The binder covers a patch of an Actinomycetes ADP-ribose pyrophosphatase formed mostly by strands, with a helix at one side. The strands offer small nonpolar side chains, hydroxyl groups and exposed backbone, while the helix presents an arginine. All structures and outcomes here come from computation, and none has been measured in an experiment.

Target sequence: MDSIRALASRQVYQNNWLTIREDDIRRPDGSSGIYAVVDKPTYALVIPRDGDRFHLVEQFRYPLGLRRWEFPQGTAPDRADLEPAALAARELREETGLTAASLVELGMLDVAPGMSSQRGRVFLATGIIEGPHDREHEEQDMRSAWFERAEIEQMMRDGVITDAQSMAAWTLLLLAGH

Starting binder, a 67-residue minibinder: RKSREELEEELEELIAAMEEVAENSDDEELAEDIKAILKYLKEGPDWSDEEYEAALSNQSAMVAEAQ

Predicted structure:
């Protein structure tokens, strides 16, 4: 008796960022069903640290219709197969203008395993070098700032930070002894 | 497990390689990033051994890809 098996798979949607497939499945009891899966590239999440301060970004999350403070995170839009640390460095630079001399991987996260194959890699970034902040912002409304540890933890208690991946990354940071 | 002295020796070799990539690269953004990192590394970072090893690995991989 095994897990659910895929019998057939078809792509039902695609754009520049994701695909959706629908699999015909066989359950262990022999019954048939359908499972829809969102396939997205691996993302990187970066915890930038300078002394006792950590860097966050605030951005608009269109599916929620809300602005939230989060650790920098994202995927390459062209689905490039970057080394994970290189992806982390690119996301950090693009969202914050920061460069890090050291990127230590802290762990991996399953983003939404009931609906998506996507996983994320979490990095601690140190040796922070501030670069110019004059990128042509597609909006612009993205801000970034440094916060003390206690401020971040209070923001989590108060519901200012509700991004699950950011909170999980903070957990990985603490468990690594940081 | 490498001693801190061994890590520092590897850093010196890496710095030389990074300088060469920055000087010869046609990618201005890459060269600019390398120069910023070099400035930091030459100041003698106060890192744990783990951070030091990660930096060596990260930057060695970048140098190898750029060559």
């Amino acid at each position: 008796m095994d897990s659910i098996r895929a019998l057939a798979s078809r792509q039902v949607y695609q754009n520049n960022w994701l695909t959706i497939r629908e699999d015909d499945i066989r359950r262990p009891d022999g019954s048939s069903g359908i499972y829809a899966v969102v396939d997205k590239p691996t993302y990187a999440l970066v915890i930038p640290r300078d002394g006792d301060r950590f860097h966050l970004v605030e951005q608009f999350r269109y599916p929620l219709g809300l602005r939230r403070w989060e650790f920098p995170q994202g995927t390459a839009p062209d689905r490039a197969d970057l080394e994970p640390a290189a992806l982390a460095a690119r996301e950090l630079r693009e969202e914050t203008g920061l460069t890090a001399a050291s990127l230590v991987e802290l762990g991996m996260l399953d983003v939404a395993p009931g609906m998506s194959s996507q996983r994320g890699r979490v990095f601690l970034a140190t040796g922070i070098i501030e670069g110019p902040h004059d990128r042509e912002h597609e909006e612009q409304d993205m801000r970034s700032a440094w916060f003390e540890r206690a401020e971040i933890e209070q923001m989590m208690r108060d519901g200012v930070i509700t991004d699950a991946q950011s909170m999980a990354a903070w957990t990985l940071l603490l468990l690594a002894g940081h | 497990r490498k001693s801190r002295e061994e890590l520092e020796e590897e850093l010196e070799e890496l710095i030389a390689a990074m300088e060469e990539v920055a000087e010869n690269s046609d990618d201005e953004e890459l060269a600019e990033d390398i120069k910023a990192i070099l400035k930091y590394l030459k100041e003698g970072p106060d890192w744990s051994d783990e951070e030091y090893e990660a930096a060596l690995s990260n930057q060695s991989a970048m140098v190898a890809e750029a060559q």

On the binder's second helix, Glu29 and Asp33 form salt bridges with target Arg93, while Ile37 and Tyr40 lie against the surface around target Ala101 and Ile129. Binder Trp47, in a loop, leads toward the third helix, which runs along target Ala101 to Val104. Each variant is made from the running best, initially the starting binder, and compared with it.

What happens when binder Glu32 changes to Gly and Glu51 to Lys?

Prediction: The variant ranks far worse and has no reliable pose. Glu32, on the second helix, has no steady target contact, but Glu51, on the third, hydrogen-bonds to target Thr126 and, through its backbone, to target Ser102. Lysine may suit that spot poorly, and glycine may loosen the helix. Either could be responsible.

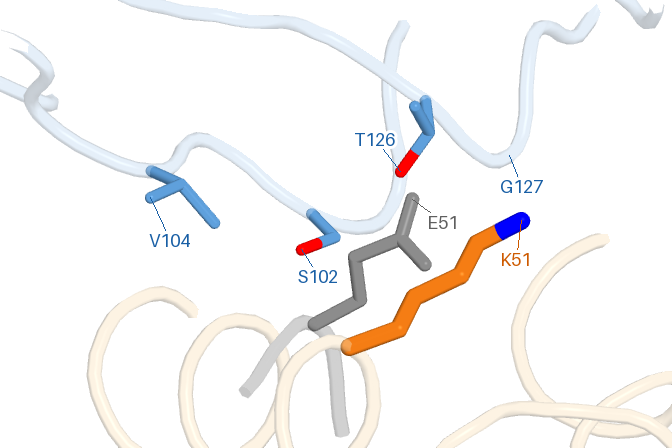
Glu51 to Lys overlaid on the earlier pose near target Ser102 and Thr126, with the old side chain gray, the new one orange and target residues blue. Dashes in these pictures mark polar contacts in a single prediction; a bond that most other predictions lack is treated as absent in the text.

How does the binder fare with Leu41 to Ala and Asn58 to His?

Prediction: Predicted affinity decreases, and the binder's placement becomes uncertain. Leu41, on the second helix, only grazes target Ala101, whereas Asn58, on the third, hydrogen-bonds to the backbone of target Leu103. A histidine ring may miss that bond, or the smaller alanine may weaken the binder's own packing.

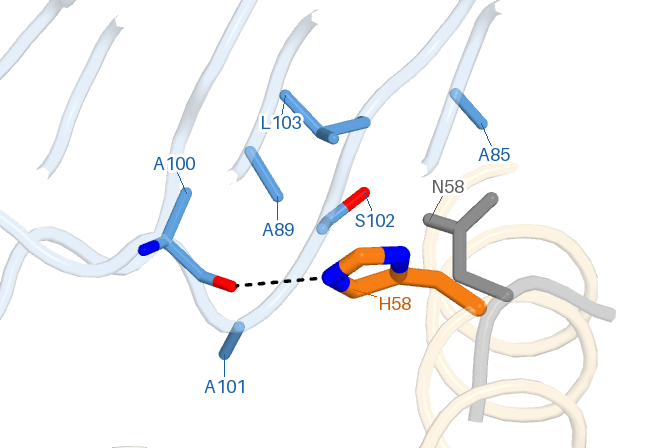
Asn58 to His near target Ala85, Ser102 and Leu103.

What follows from Glu29 to Thr together with Tyr40 to Asp?

Prediction: There is a large predicted loss, with no dependable pose. Threonine cannot keep Glu29's salt bridge to target Arg93. Aspartate puts a charge where Tyr40's ring covers target Ala101, Gly127 and Ile129, a largely nonpolar surface that probably disfavors it.

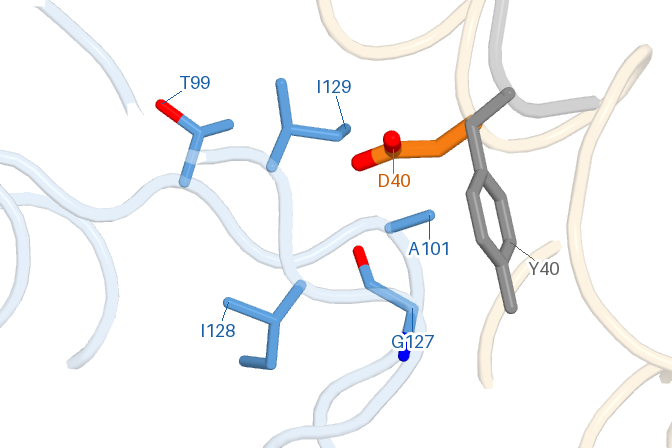
Tyr40 to Asp overlaid on the earlier pose near target Ala101, Gly127 and Ile129.

What is the effect of Arg4 to Lys and Leu11 to Ile, both in the first helix?

Prediction: Predicted affinity increases, and this variant becomes the running best. Neither position has a steady target contact before or after. Elsewhere, binder Tyr40 gains a hydrogen bond to the backbone of target Ile128, and binder Trp47 packs against target Thr126. These conservative changes may act indirectly, by adjusting how the helices sit.

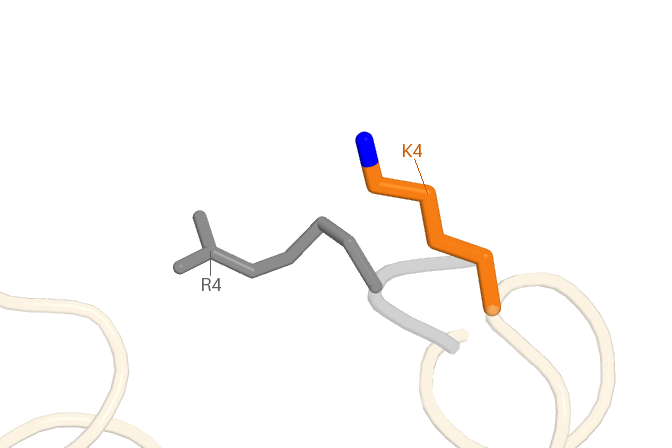
Arg4 to Lys, with the old binder overlaid on the new pose and no target residue near enough to draw.

How does Ala54 to Ile, in the third helix, compare?

Prediction: It ranks far worse, and no convincing pose emerges. Ala54 rests its methyl group on target Val104. Isoleucine is also nonpolar, so the likely problem is size: a branched side chain may hold the helix away from the strand.

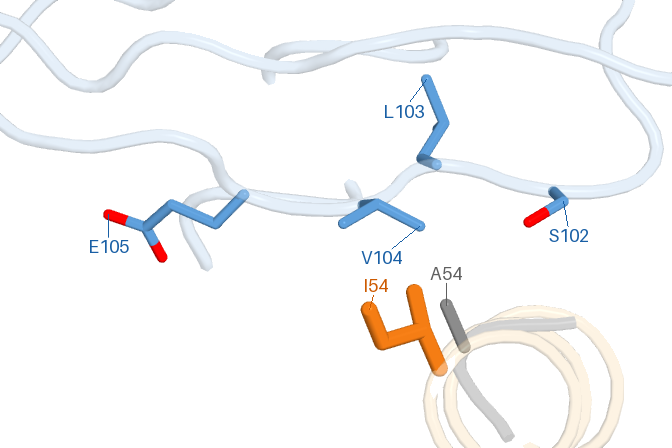
Ala54 to Ile overlaid on the earlier pose near target Leu103 and Val104.

What does Ile37 to Ser do in the second helix?

Prediction: Predicted affinity is much lower, with no settled pose. Ile37 packs against target Ala101, and a small, polar serine probably leaves that nonpolar surface poorly covered. As the only change, it shows how much the prediction depends on this position.

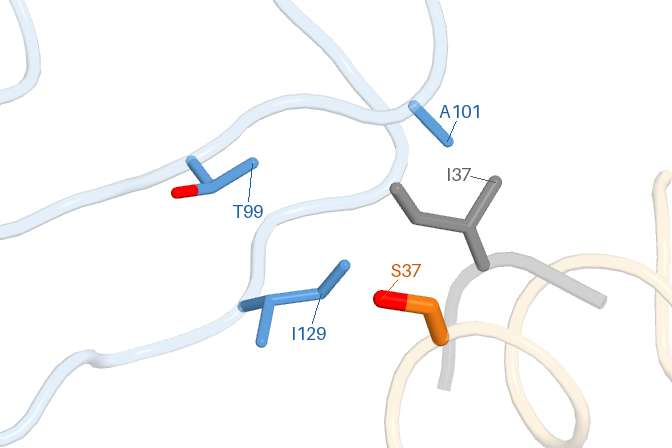
Ile37 to Ser overlaid on the earlier pose near target Thr99, Ala101 and Ile129.

Where does the binder stand after Asp33 to Val and Glu50 to Phe?

Prediction: The pair brings a large predicted loss and leaves the pose in doubt. Valine cannot reproduce Asp33's salt bridge with target Arg93. Glu50, on the third helix, leans on target Val104, where a rigid ring may fit less easily. The two effects cannot be separated.

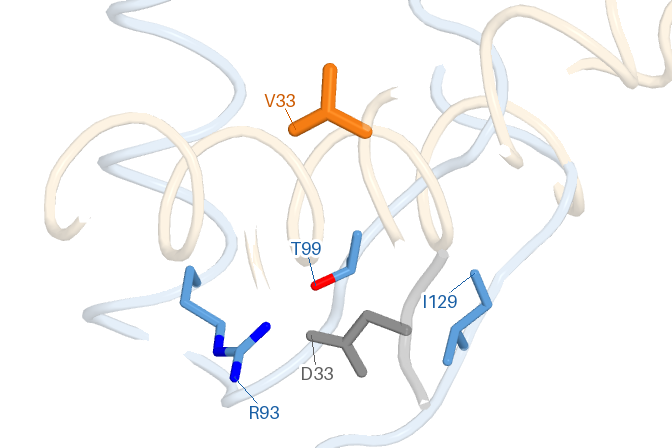
Asp33 to Val overlaid on the earlier pose near target Arg93 and Thr99.

What comes of Tyr40 to Asn with Ala54 to Lys?

Prediction: Predicted affinity decreases sharply, and the binder cannot be placed reliably. Asparagine is probably too short to match Tyr40, which spans target Ala101 and Gly127 to Ile129 and bonds to the backbone of target Ile128. Lysine brings bulk and charge to Ala54's contact with target Val104.

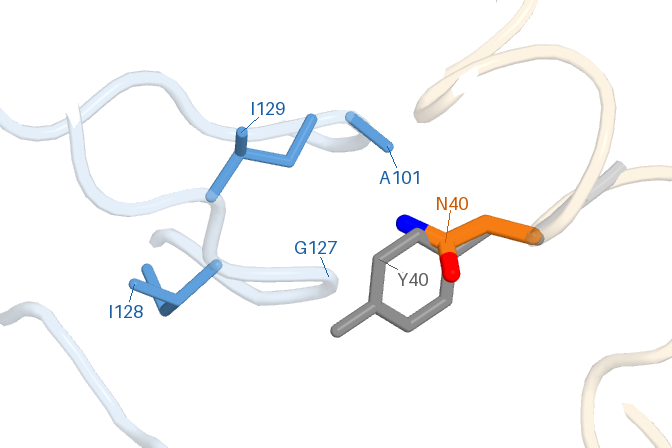
Tyr40 to Asn overlaid on the earlier pose near target Ala101, Ile128 and Ile129.

How do Ser3 to Arg and Trp47 to Phe, both in loops, affect the design?

Prediction: The variant ranks far worse, without a trustworthy pose. Ser3 makes no steady target contact. Trp47 lies on target Ala101, Ser102, Thr126 and Gly127 and hydrogen-bonds to Thr126. Phenylalanine lacks the ring nitrogen for such a bond, but this pair does not establish that the bond matters, or which change is responsible.

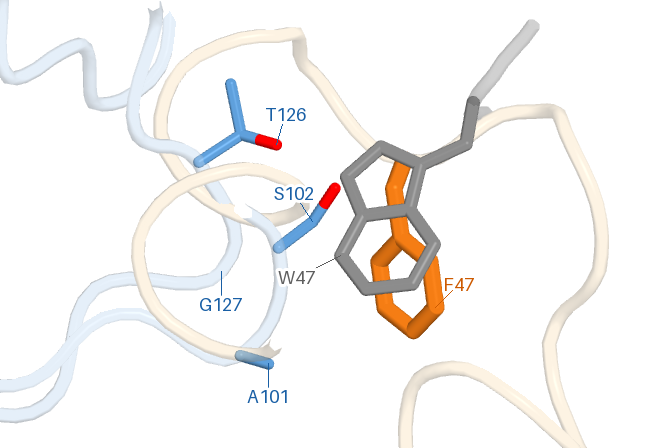
Trp47 to Phe overlaid on the earlier pose near target Ser102, Thr126 and Gly127.

What happens with Trp47 to Met and Asp49 to His?

Prediction: This is a predicted gain, and both changes join the running best. Met47 gives up the tryptophan's contacts and only brushes target Ser102. Position 49, on the third helix, has no steady target contact with either side chain, and binder Tyr40 loses its bond to target Ile128. The contacts do not explain the gain, but the tryptophan is evidently dispensable here.

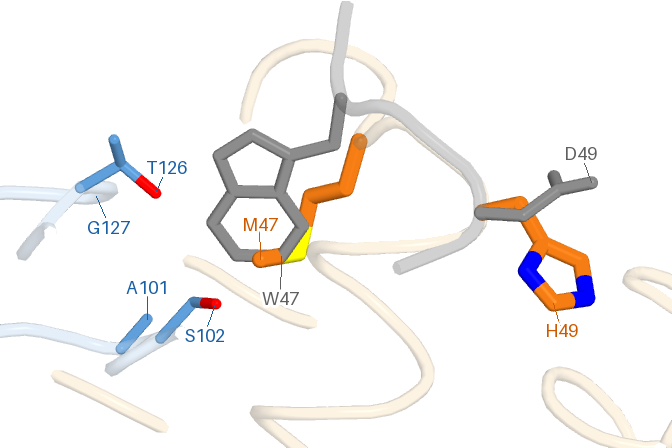
Trp47 to Met and Asp49 to His, shown with target Ala101, Ser102, Thr126 and Gly127.

What is the result of Ile37 to Val plus Ala55 to Asn?

Prediction: Predicted affinity is far lower, and no firm pose is found. Valine is one carbon smaller than Ile37, which now packs on target Thr99 and Ala101. Asparagine is larger than Ala55, which sits on the third helix against target Ser102. A gap at one site or crowding at the other could account for the loss.

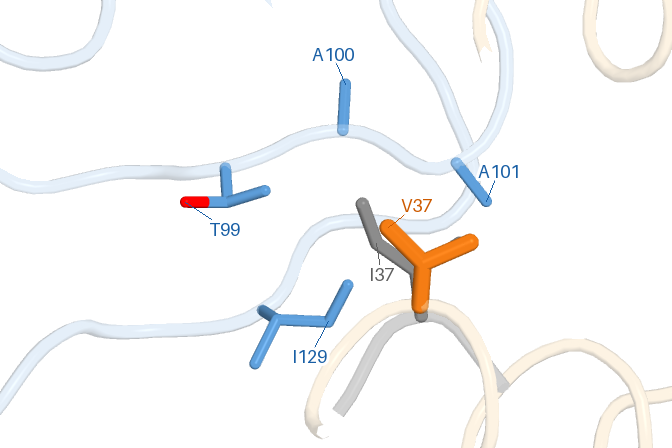
Ile37 to Val overlaid on the earlier pose near target Thr99 and Ala101.

How does the binder respond to Glu51 to His?

Prediction: It ranks far worse, with its placement unresolved. Glu51 hydrogen-bonds to target Thr126 while its backbone bonds to target Ser102. Since the variant carrying lysine here also ranks far worse, glutamate's reach and ability to accept a hydrogen bond probably suit this site.

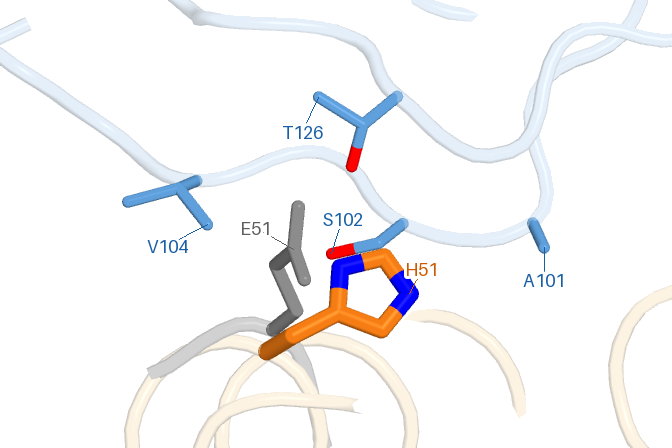
Glu51 to His overlaid on the earlier pose near target Ser102 and Thr126.

What do Tyr40 to Thr and Asn58 to Tyr do together?

Prediction: They give a large predicted loss and no credible pose. Threonine offers less surface than Tyr40 for covering target Ala101 and Gly127. Asn58 packs against target Leu103 and bonds to its backbone, an arrangement a long aromatic side chain is unlikely to preserve.

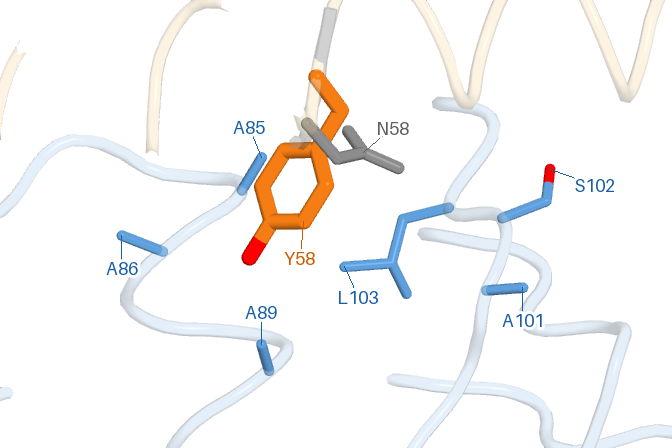
Asn58 to Tyr near target Ala85, Ala86, Ala89 and Leu103.

What is the effect of Glu8 to Lys in the first helix?

Prediction: Predicted affinity increases greatly, making this the running best. Neither side chain has a steady target contact. Elsewhere, binder Asp33 now packs against and hydrogen-bonds to target Thr99, although binder Glu29 comes close to the like-charged target Glu136. Reversing a charge on this acidic helix may ease repulsion within the binder, so the benefit is probably indirect.

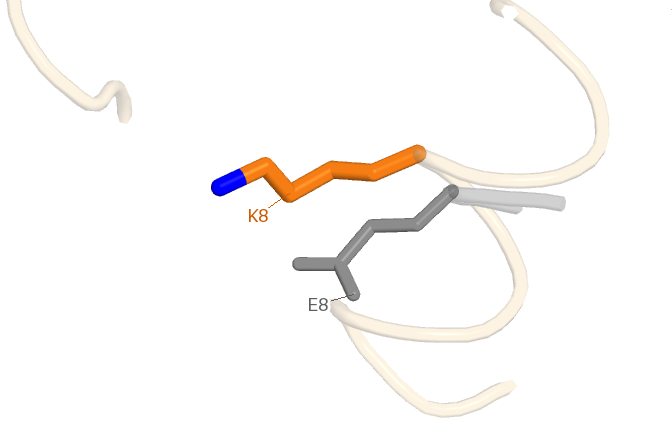
Glu8 to Lys, with no target residue near enough to draw.

How does Glu32 to Gln combined with Ile37 to Asn compare?

Prediction: The variant ranks far worse. Glu32 has by now formed a salt bridge with target Arg93, whereas Gln32 has no steady contact. Asn37 still touches target Ala101 and bonds to its backbone, but no longer packs on target Thr99. Binder Leu41 and Gln59 gain contacts with target Ala101, while hydrogen bonds from binder Asp33 to target Thr99 and binder Glu50 to target His178 disappear. The new contacts apparently cannot make up for the lost ones.

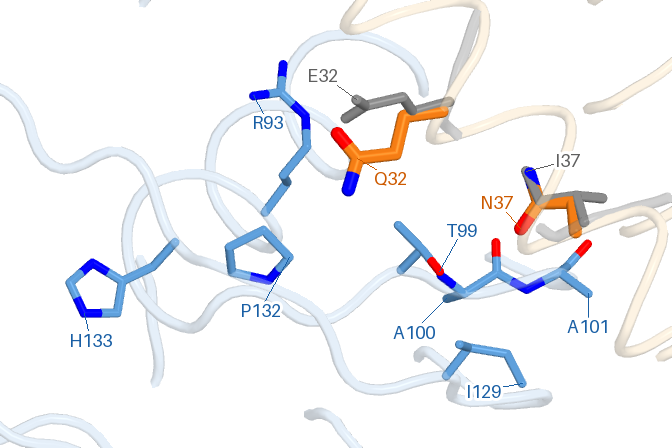
Ile37 to Asn and Glu32 to Gln near target Arg93, Thr99 and Ala101.

What follows from Glu29 to Arg with Glu32 to Gln?

Prediction: Predicted affinity is about unchanged, so the running best stays. Arg29 still packs on target Arg93, now as a like charge, but leaves the repulsion from target Glu136 behind and forms a salt bridge with target Asp134. Gln32 trades the salt bridge to target Arg93 for a hydrogen bond. These effects may cancel. The tolerance for Gln32 here suggests that Asn37 drives the previous loss.

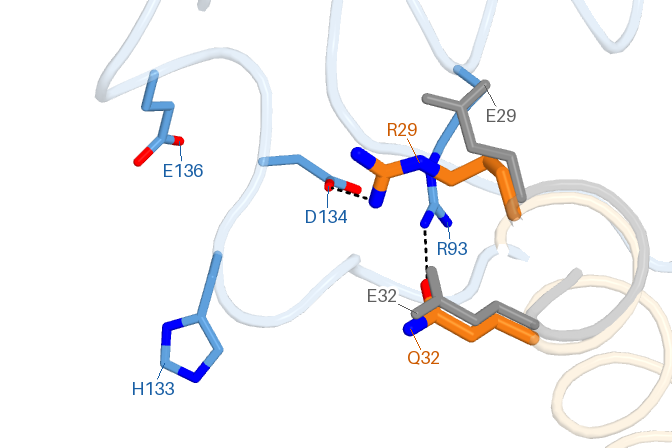
Glu29 to Arg and Glu32 to Gln near target Arg93, Asp134 and Glu136.

What comes of Glu32 to Gln with Ala54 to Gly?

Prediction: Predicted affinity is lower. Gln32 hardly reaches target Arg93. Gly54 forms a backbone-to-backbone hydrogen bond with target Leu103 but lacks the methyl that rests on target Val104. Binder Asn58 loses its bond to target Leu103, and binder Glu51 no longer packs on target Ser102. Glycine may let the helix shift, though the glutamine could also contribute.

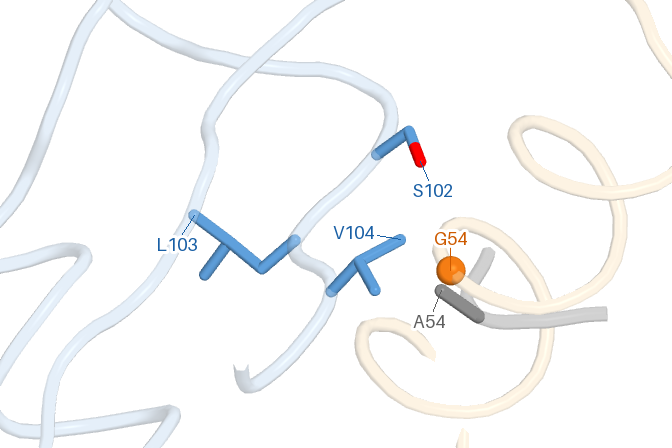
Ala54 to Gly near target Ser102, Leu103 and Val104.

The overall best carries Arg4 to Lys, Glu8 to Lys, Leu11 to Ile, Trp47 to Met and Asp49 to His. It ranks far better than the start, and its interface is predicted with confidence.

Final binder: RKSKEELKEEIEELIAAMEEVAENSDDEELAEDIKAILKYLKEGPDMSHEEYEAALSNQSAMVAEAQ

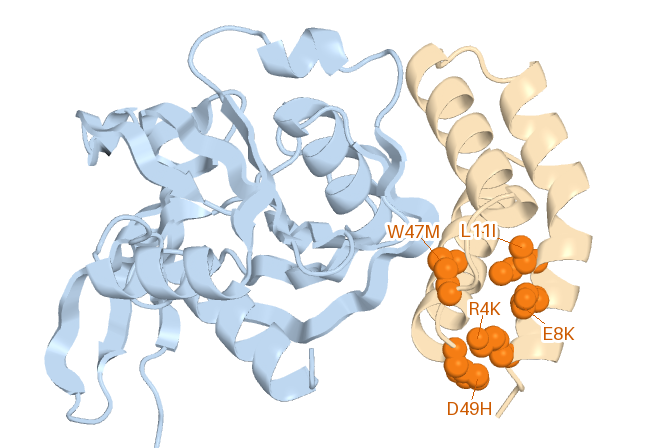
The final complex, with the target pale blue, the binder pale orange and side chains that differ from the start as orange spheres.

Against this target, the predictions favor a nonpolar center made of binder Ile37 over target Thr99 and Ala101, and binder Tyr40 over target Ala101, Gly127 and Ile129. Along the third helix they favor Ala54 against target Val104, Glu51 bonding to target Thr126, and a compact Asn58 at the backbone of target Leu103. Near target Arg93 they favor acidic partners, particularly binder Asp33, with more freedom at binder positions 29 and 32. The evidence is clearest at binder positions 37, 51 and 54, where single changes are tested.

The predictions disfavor smaller or polar replacements at binder positions 37 and 40, lysine or histidine at 51, bulk or glycine at 54, and rings at 58. Binder position 47 need not be aromatic. With the central contacts preserved, the predicted gains come from changes that leave little or no direct contact with the target, most clearly lysine at binder position 8.